# Sequence changes in a minibinder against a Megasphaera Asp23/Gls24 protein

The target, an Asp23/Gls24 family envelope stress response protein from Megasphaera: MDEEQDFAYAVSEKALRHIAETAGREVPGVVAIRSRSVSVAGGIVRVHLAVRARYGGDLHHLALAVQQRAAAVIEEMAEPEGLDISVTIEDLAFPPAE

The starting binder, 82 residues long: MSEEELKKEAKKLIEEIDDVIDELMEKKGFRNIIAILNANGEGPLNFFLDREDKVEVYENPSPEERVEILKKILEELKKKLQ

Here is the predicted structure of the unmutated complex.
């Protein structure tokens, strides 16, 4: 009897991927972002975001902002019982010569 | 190795590192990991691991050094999967 039930308004992994990528893309300095992995198990959402960031900024603060923004939107929209968001900045984009 | 070949190797190593990060999150309770692993051959290479509060910072390693550092990071993370 006691299974996760429909009243919790389950959110699909596709929806979580879209939410995380959209939220992360709003962070200034993010050039491109993709969900490397998204999983939901036992009400715990795990997301691993891969980011291409603009060169020249504080990359650590940018990664934290992506993590925090994605977490805030997922909490608001999906209300998970637990949430783990990891961020890798895999590449840098250099500004074009002007 | 040419600089282009070194960048391809770095990209491959970063993908492998990200695979191990996924496993650490799922199997070993690592959470909220931040890794700054750029393959570009220029700029910083920083690695932060939330649970161990470990920070490794390399200002601007050469393309060869970058590949070697990424190999060390990959091996260190694989040991944590034991």
């Amino acid at each position: 009897m006691d299974e996760e039930q429909d009243f919790a308004y389950a959110v699909s992994e596709k929806a979580l991927r879209h939410i995380a990528e959209t939220a992360g893309r709003e962070v200034p300095g993010v050039v491109a972002i993709r969900s490397r992995s998204v999983s939901v198990a036992g009400g715990i959402v795990r997301v691993h975001l891969a980011v291409r960031a603009r060169y020249g900024g504080d990359l650590h603060h940018l990664a934290l902002a992506v993590q925090q923004r994605a977490a805030a939107v997922i909490e608001e929209m999906a209300e998970p019982e637990g949430l783990d968001i990891s961020v890798t900045i895999e590449d840098l984009a250099f500004p074009p010569a002007e | 190795m040419s600089e282009e070949e070194l960048k391809k190797e770095a990209k491959k190593l970063i993908e492998e590192i990200d695979d191990v990060i996924d496993e650490l999150m799922e199997k070993k309770g690592f959470r909220n990991i931040i890794a700054i692993l750029n393959a570009n051959g220029e700029g910083p290479l920083n690695f932060f691991l939330d649970r161990e509060d470990k920070v490794e910072v390399y200002e601007n390693p050469s393309p060869e050094e970058r590949v070697e550092i990424l190999k060390k990071i990959l091996e260190e993370l694989k040991k944590k999967l034991q």

The site centred on the target strand from D84 to L92, with which binder residues 32–39 formed backbone hydrogen bonds. On one side, binder I34, I36 and F48 met the target helix carrying L59, H60, A63, L64 and Q67. On the other, the binder's first helix presented acidic side chains to target R34, R36 and H48.

Every structure and outcome here was computed rather than measured, by a model that predicted each complex and scored its interface. Each mutant was built from and compared with the best design so far, called the template. Swaps always refer to the binder.

1. D18L, D19K and N40S together scored far below the template. In the first helix, D18 and D19 had formed salt bridges with target R36, while loop residue N40 had hydrogen-bonded to target D91 and L92. The mutant could not be placed reliably. Removing two acids and adding a lysine beside an arginine was plausibly costly, though no swap was tested alone.

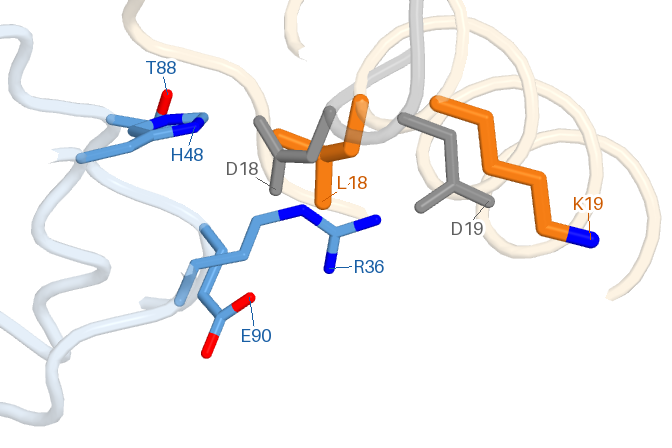
D18L and D19K beside target R36, H48, T88 and E90, with old side chains gray, new ones orange and target residues blue. Throughout, dashed lines are the polar contacts of just the one model drawn; the text counts only contacts that most of the models share.

2. The loop swaps R31L and I33V scored below the template. L31 still lay against target D84, and V33 kept the backbone bonds to target S86 and V87. Between them, however, binder N32 lost its hydrogen bonds to target Q67 and I85. A new contact between binder M25 and target R46 apparently did not make up for the disturbed loop.

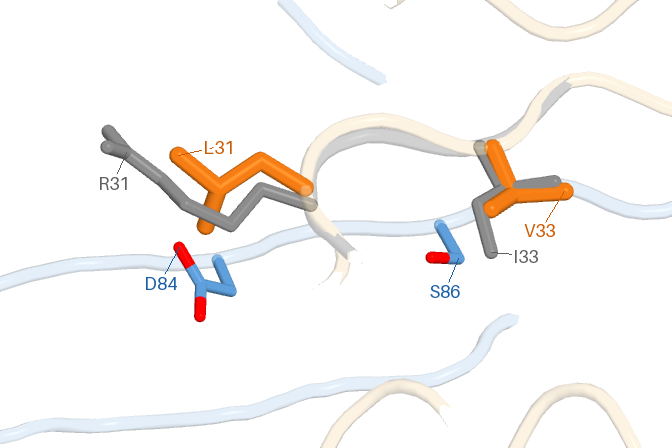
I33V and R31L with target D84 and S86.

3. Combining D18Y with E42V gave a mutant that scored far below the template. Besides its salt bridge, D18 had hydrogen-bonded to target H48 and T88, and loop residue E42 had rested on target F94. No dependable binding arrangement emerged, so crowding by the large tyrosine remained only a possible explanation.

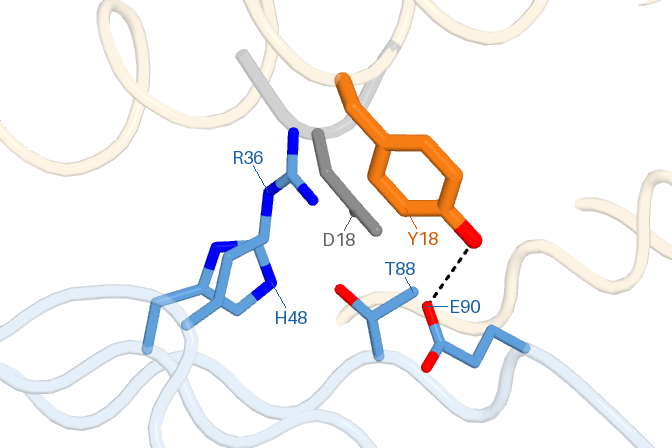
D18Y among target R36, H48, T88 and E90.

4. With D18T and F48L, the design scored far below the template. T18 touched target R36 and H48 but made none of aspartate's salt bridge or hydrogen bonds, and binder E15 lost its bridge to target R34. In the second strand, L48 still met target H60. The visible losses lay mainly in the helix, although the smaller leucine may also have contributed.

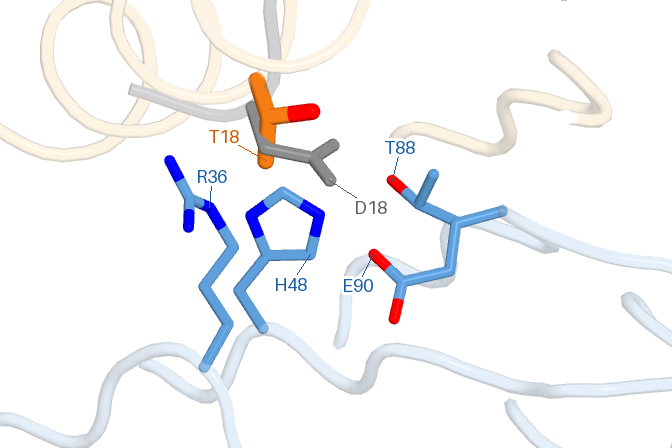
D18T facing target R36, H48, T88 and E90.

5. The mutant carrying D18L, D22E and A35G scored far below the template. L18 offered only packing against target R36 and T88, while E22 preserved the salt bridge to target R36. In the first strand, G35 kept its backbone pairing but lost alanine's contact with target T88. A bulky hydrophobe in polar surroundings and a flexible glycine in a strand were both plausible costs.

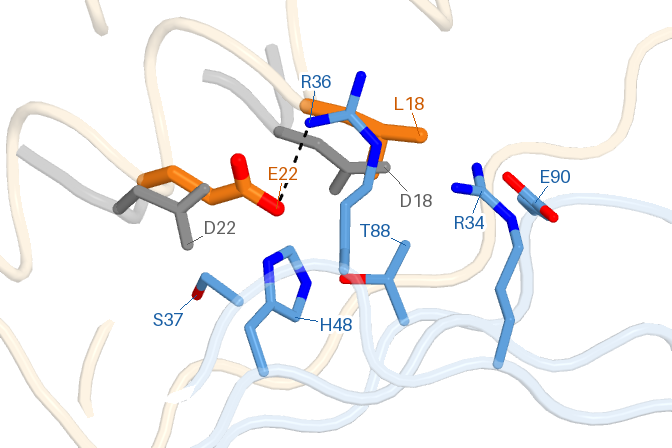
D18L and D22E near target R36, S37, H48 and T88.

6. N32W paired with A35Y scored far below the template. N32 had tied its loop to target Q67 and I85, and A35 had sat against target T88 in the paired strand. The model found no convincing placement for this mutant. Large rings may not have fitted where the two backbones ran so close.

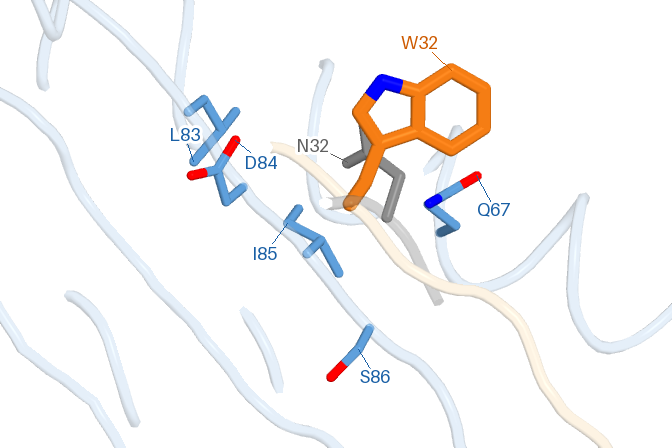
N32W with target Q67, D84, I85 and S86.

7. The single swap R31K scored above the template and was carried forward. Lysine lay against target D84 as arginine had, keeping a positive charge in the loop near that acid. The gain belonged to this swap alone, but the contacts did not explain it.

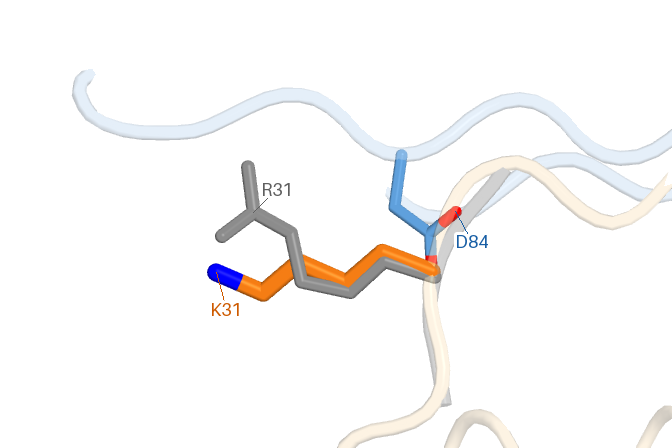
R31K next to target D84.

8. Together, D18A, D22E and N38P scored above the template, and all three were kept. A18 gave up aspartate's polar bonds but still touched target R36, and it removed a negative charge near target E90. The longer E22 kept the bonds to target R36, S37 and H48 while adding packing against the last two. P38 met target D91 and L92 as asparagine had, perhaps stiffening its loop. The credit could not be divided, but an acid at 18 was evidently dispensable in this setting.

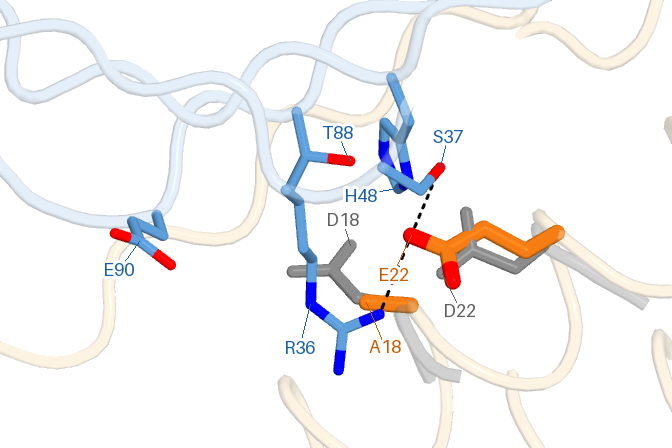
D22E and D18A with target R36, S37, H48 and E90.

9. A35T with A39R scored about level with the template, which was retained. T35 hydrogen-bonded to target T88, and R39, in the loop, formed salt bridges with target E90 and D91. However, R39 also approached the positive target R34, and binder P38 lost contact with target D91. These effects may have cancelled, a reminder that extra polar bonds need not improve predicted binding.

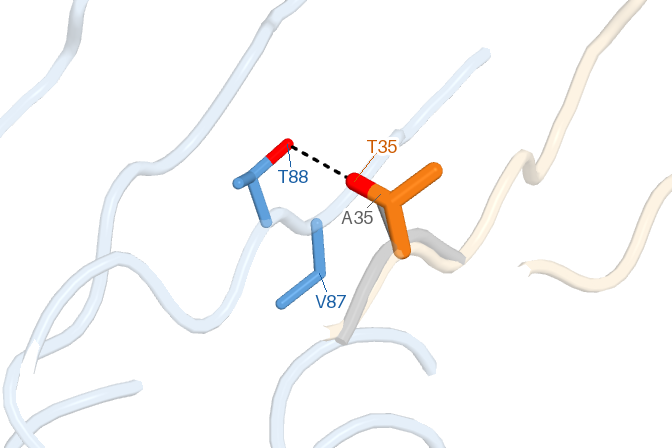
A35T beside target V87 and T88.

10. Introducing A18E and E22R produced a mutant that scored below the template. E18 restored a salt bridge to target R36, along with the like-charge approach to target E90. R22 merely grazed target S37, losing glutamate's bonds to target R36, S37 and H48. An acid one helical turn away seemed a poor substitute for the one at 22.

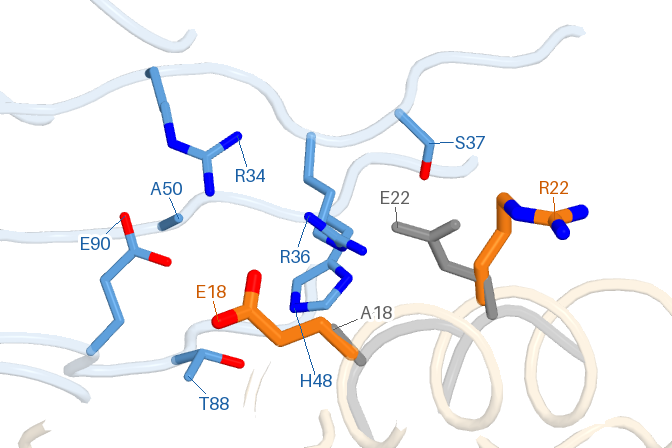
A18E and E22R near target R36, S37, H48 and E90.

11. On its own, N60E scored about the same as the template and was not adopted. This loop position had made no consistent contact, and glutamate only brushed target Y55. Elsewhere, binder N32 gained packing on target Q67 and binder N40 lost its bond to target D91. Position 60 appeared peripheral.

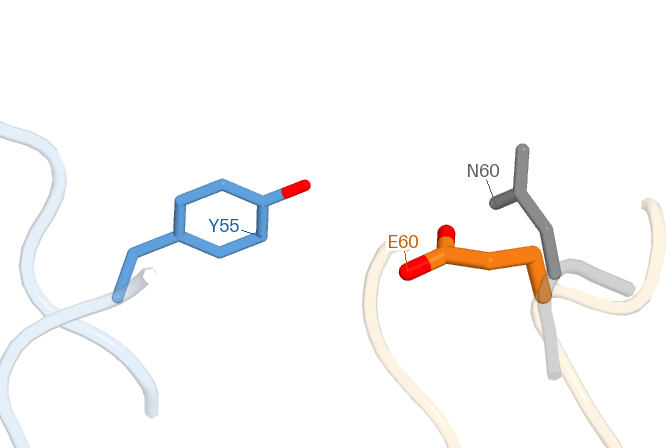
N60E and target Y55.

12. The helix swaps I21Y, E22R and E26R scored far below the template. I21 had leaned on target H48, E22 had bridged to target R36, and E26 had lightly touched target S39 and R46. The predicted complex was too uncertain to interpret. Turning two acids into arginines opposite a basic surface probably caused repulsion, and the tyrosine's share was unknown.

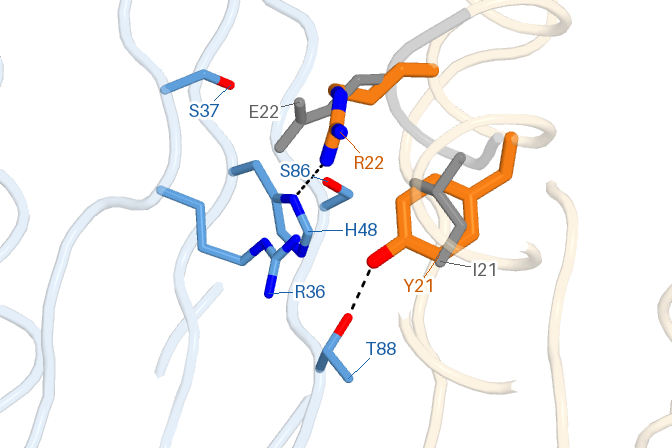
E22R and I21Y opposite target R36, S37, H48 and S86.

13. A mutant with N32S and I33K scored far below the template. The shorter S32 lost the hydrogen bonds to target Q67, D84 and I85, whereas K33 retained the backbone pairing with target S86 and V87. Binder I34 also slipped off target H60. This suggested that asparagine anchored the entry to the strand, although the lysine could not be ruled out as a cause.

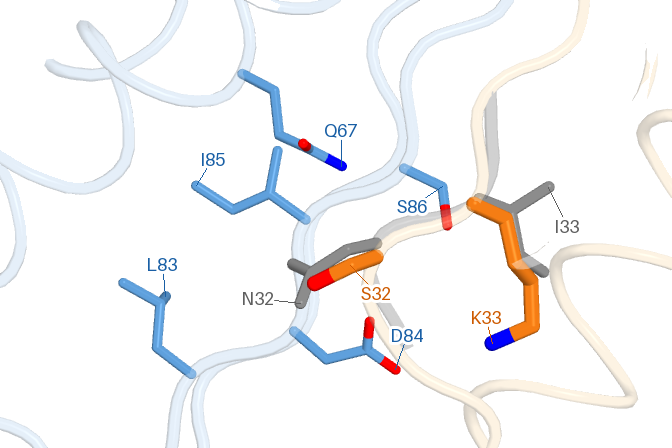
N32S and I33K with target Q67, D84, I85 and S86.

14. A39P and E42M scored above the template, and this mutant replaced it. Proline, which has no backbone NH, exchanged the hydrogen bond to target E90 for packing on target D91. M42 reached target Y55 as well as F94, and its flexible, nonpolar side chain plausibly suited those rings better than glutamate. Better packing or a stiffer loop may have outweighed the contacts that binder P38 and N40 lost with target D91.

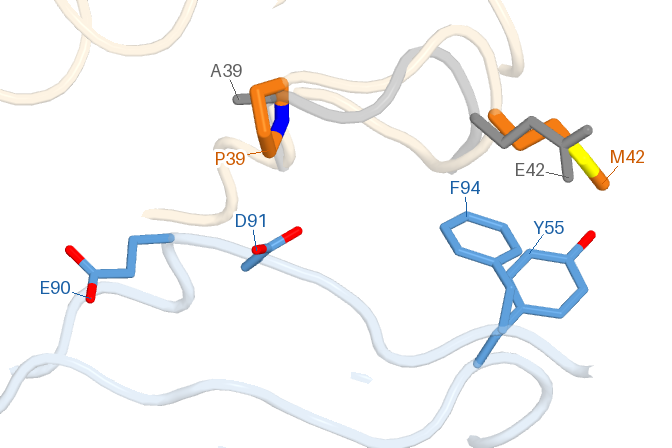
E42M and A39P among target Y55, E90, D91 and F94.

15. With K11Y, I33W and P38Y, the binder scored far below the template. Each ring added a contact: Y11 in the helix hydrogen-bonded to target D91, W33 lay on target S86, and Y38 reached target L59. Meanwhile, binder I34 lost target H60 and binder P44 lost target L59. The added bulk may have displaced existing packing, but the contacts did not fully explain so large a drop.

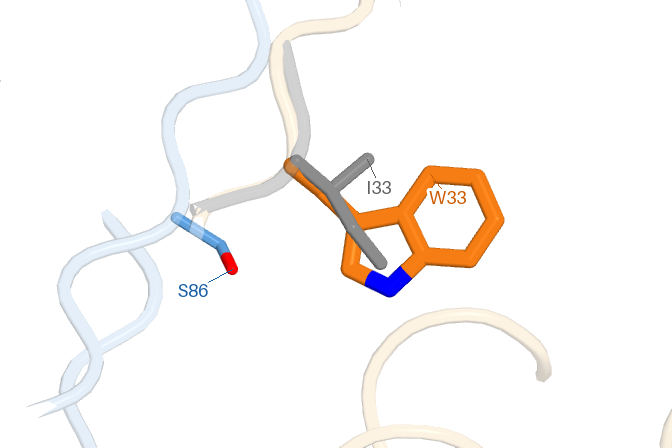
I33W beside target S86.

16. The pair I34H and N60E scored far below the template. In the first strand, I34 had nestled against target H60, A63, L64 and Q67. Histidine hydrogen-bonded to target Q67 but lost the first two of those contacts, while E60 bonded to target Y55. Since N60E alone had been neutral on an earlier template, the likelier cause was a polar ring on a largely hydrophobic patch.

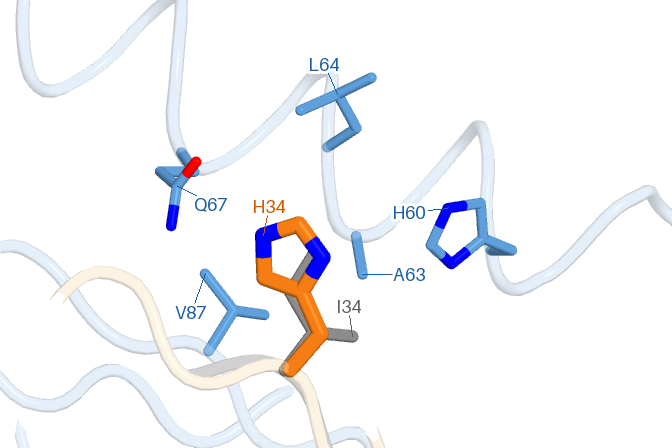
I34H against target H60, A63, L64 and Q67.

The best design was mutant 14, which carried R31K, D18A, D22E, N38P, A39P and E42M. It scored far above the starting binder, and its interface was predicted with confidence.

Its sequence: MSEEELKKEAKKLIEEIADVIEELMEKKGFKNIIAILPPNGMGPLNFFLDREDKVEVYENPSPEERVEILKKILEELKKKLQ

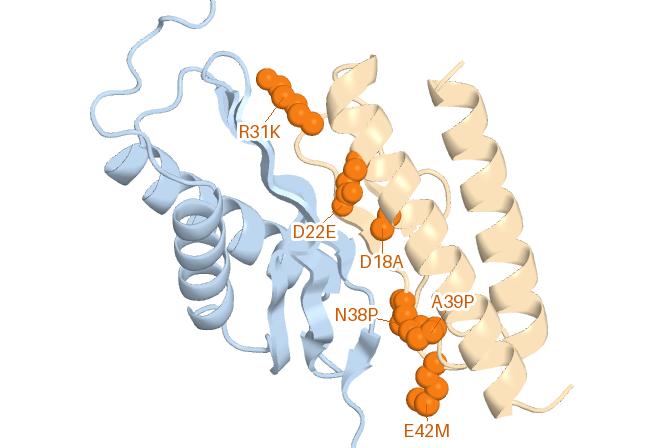
The whole final complex, with the target pale blue, the binder pale orange and side chains that differ from the start as orange spheres.

The predictions favored a binder whose residues 33–37 paired through the backbone with target S86–I89, with asparagine at 32 securing the entry and a small side chain, alanine or threonine, at 35. Isoleucines at 34 and 36 covered the target helix, and lysine was preferred to arginine at 31. On the binder's helix, the favored arrangement had acids at 15, 19 and 22 facing target R36, with alanine at 18 alongside glutamate at 22. Beyond the strand, it had prolines at 38 and 39 and methionine at 42 against target Y55 and F94.

The predictions disfavored mutants with positive charges opposite the target's basic patch, leucine, tyrosine or threonine at 18, glycine at 35, histidine at 34, a replacement for N32, or large aromatics along the paired segment. Most of these swaps came in combinations, so their individual effects remained inferences.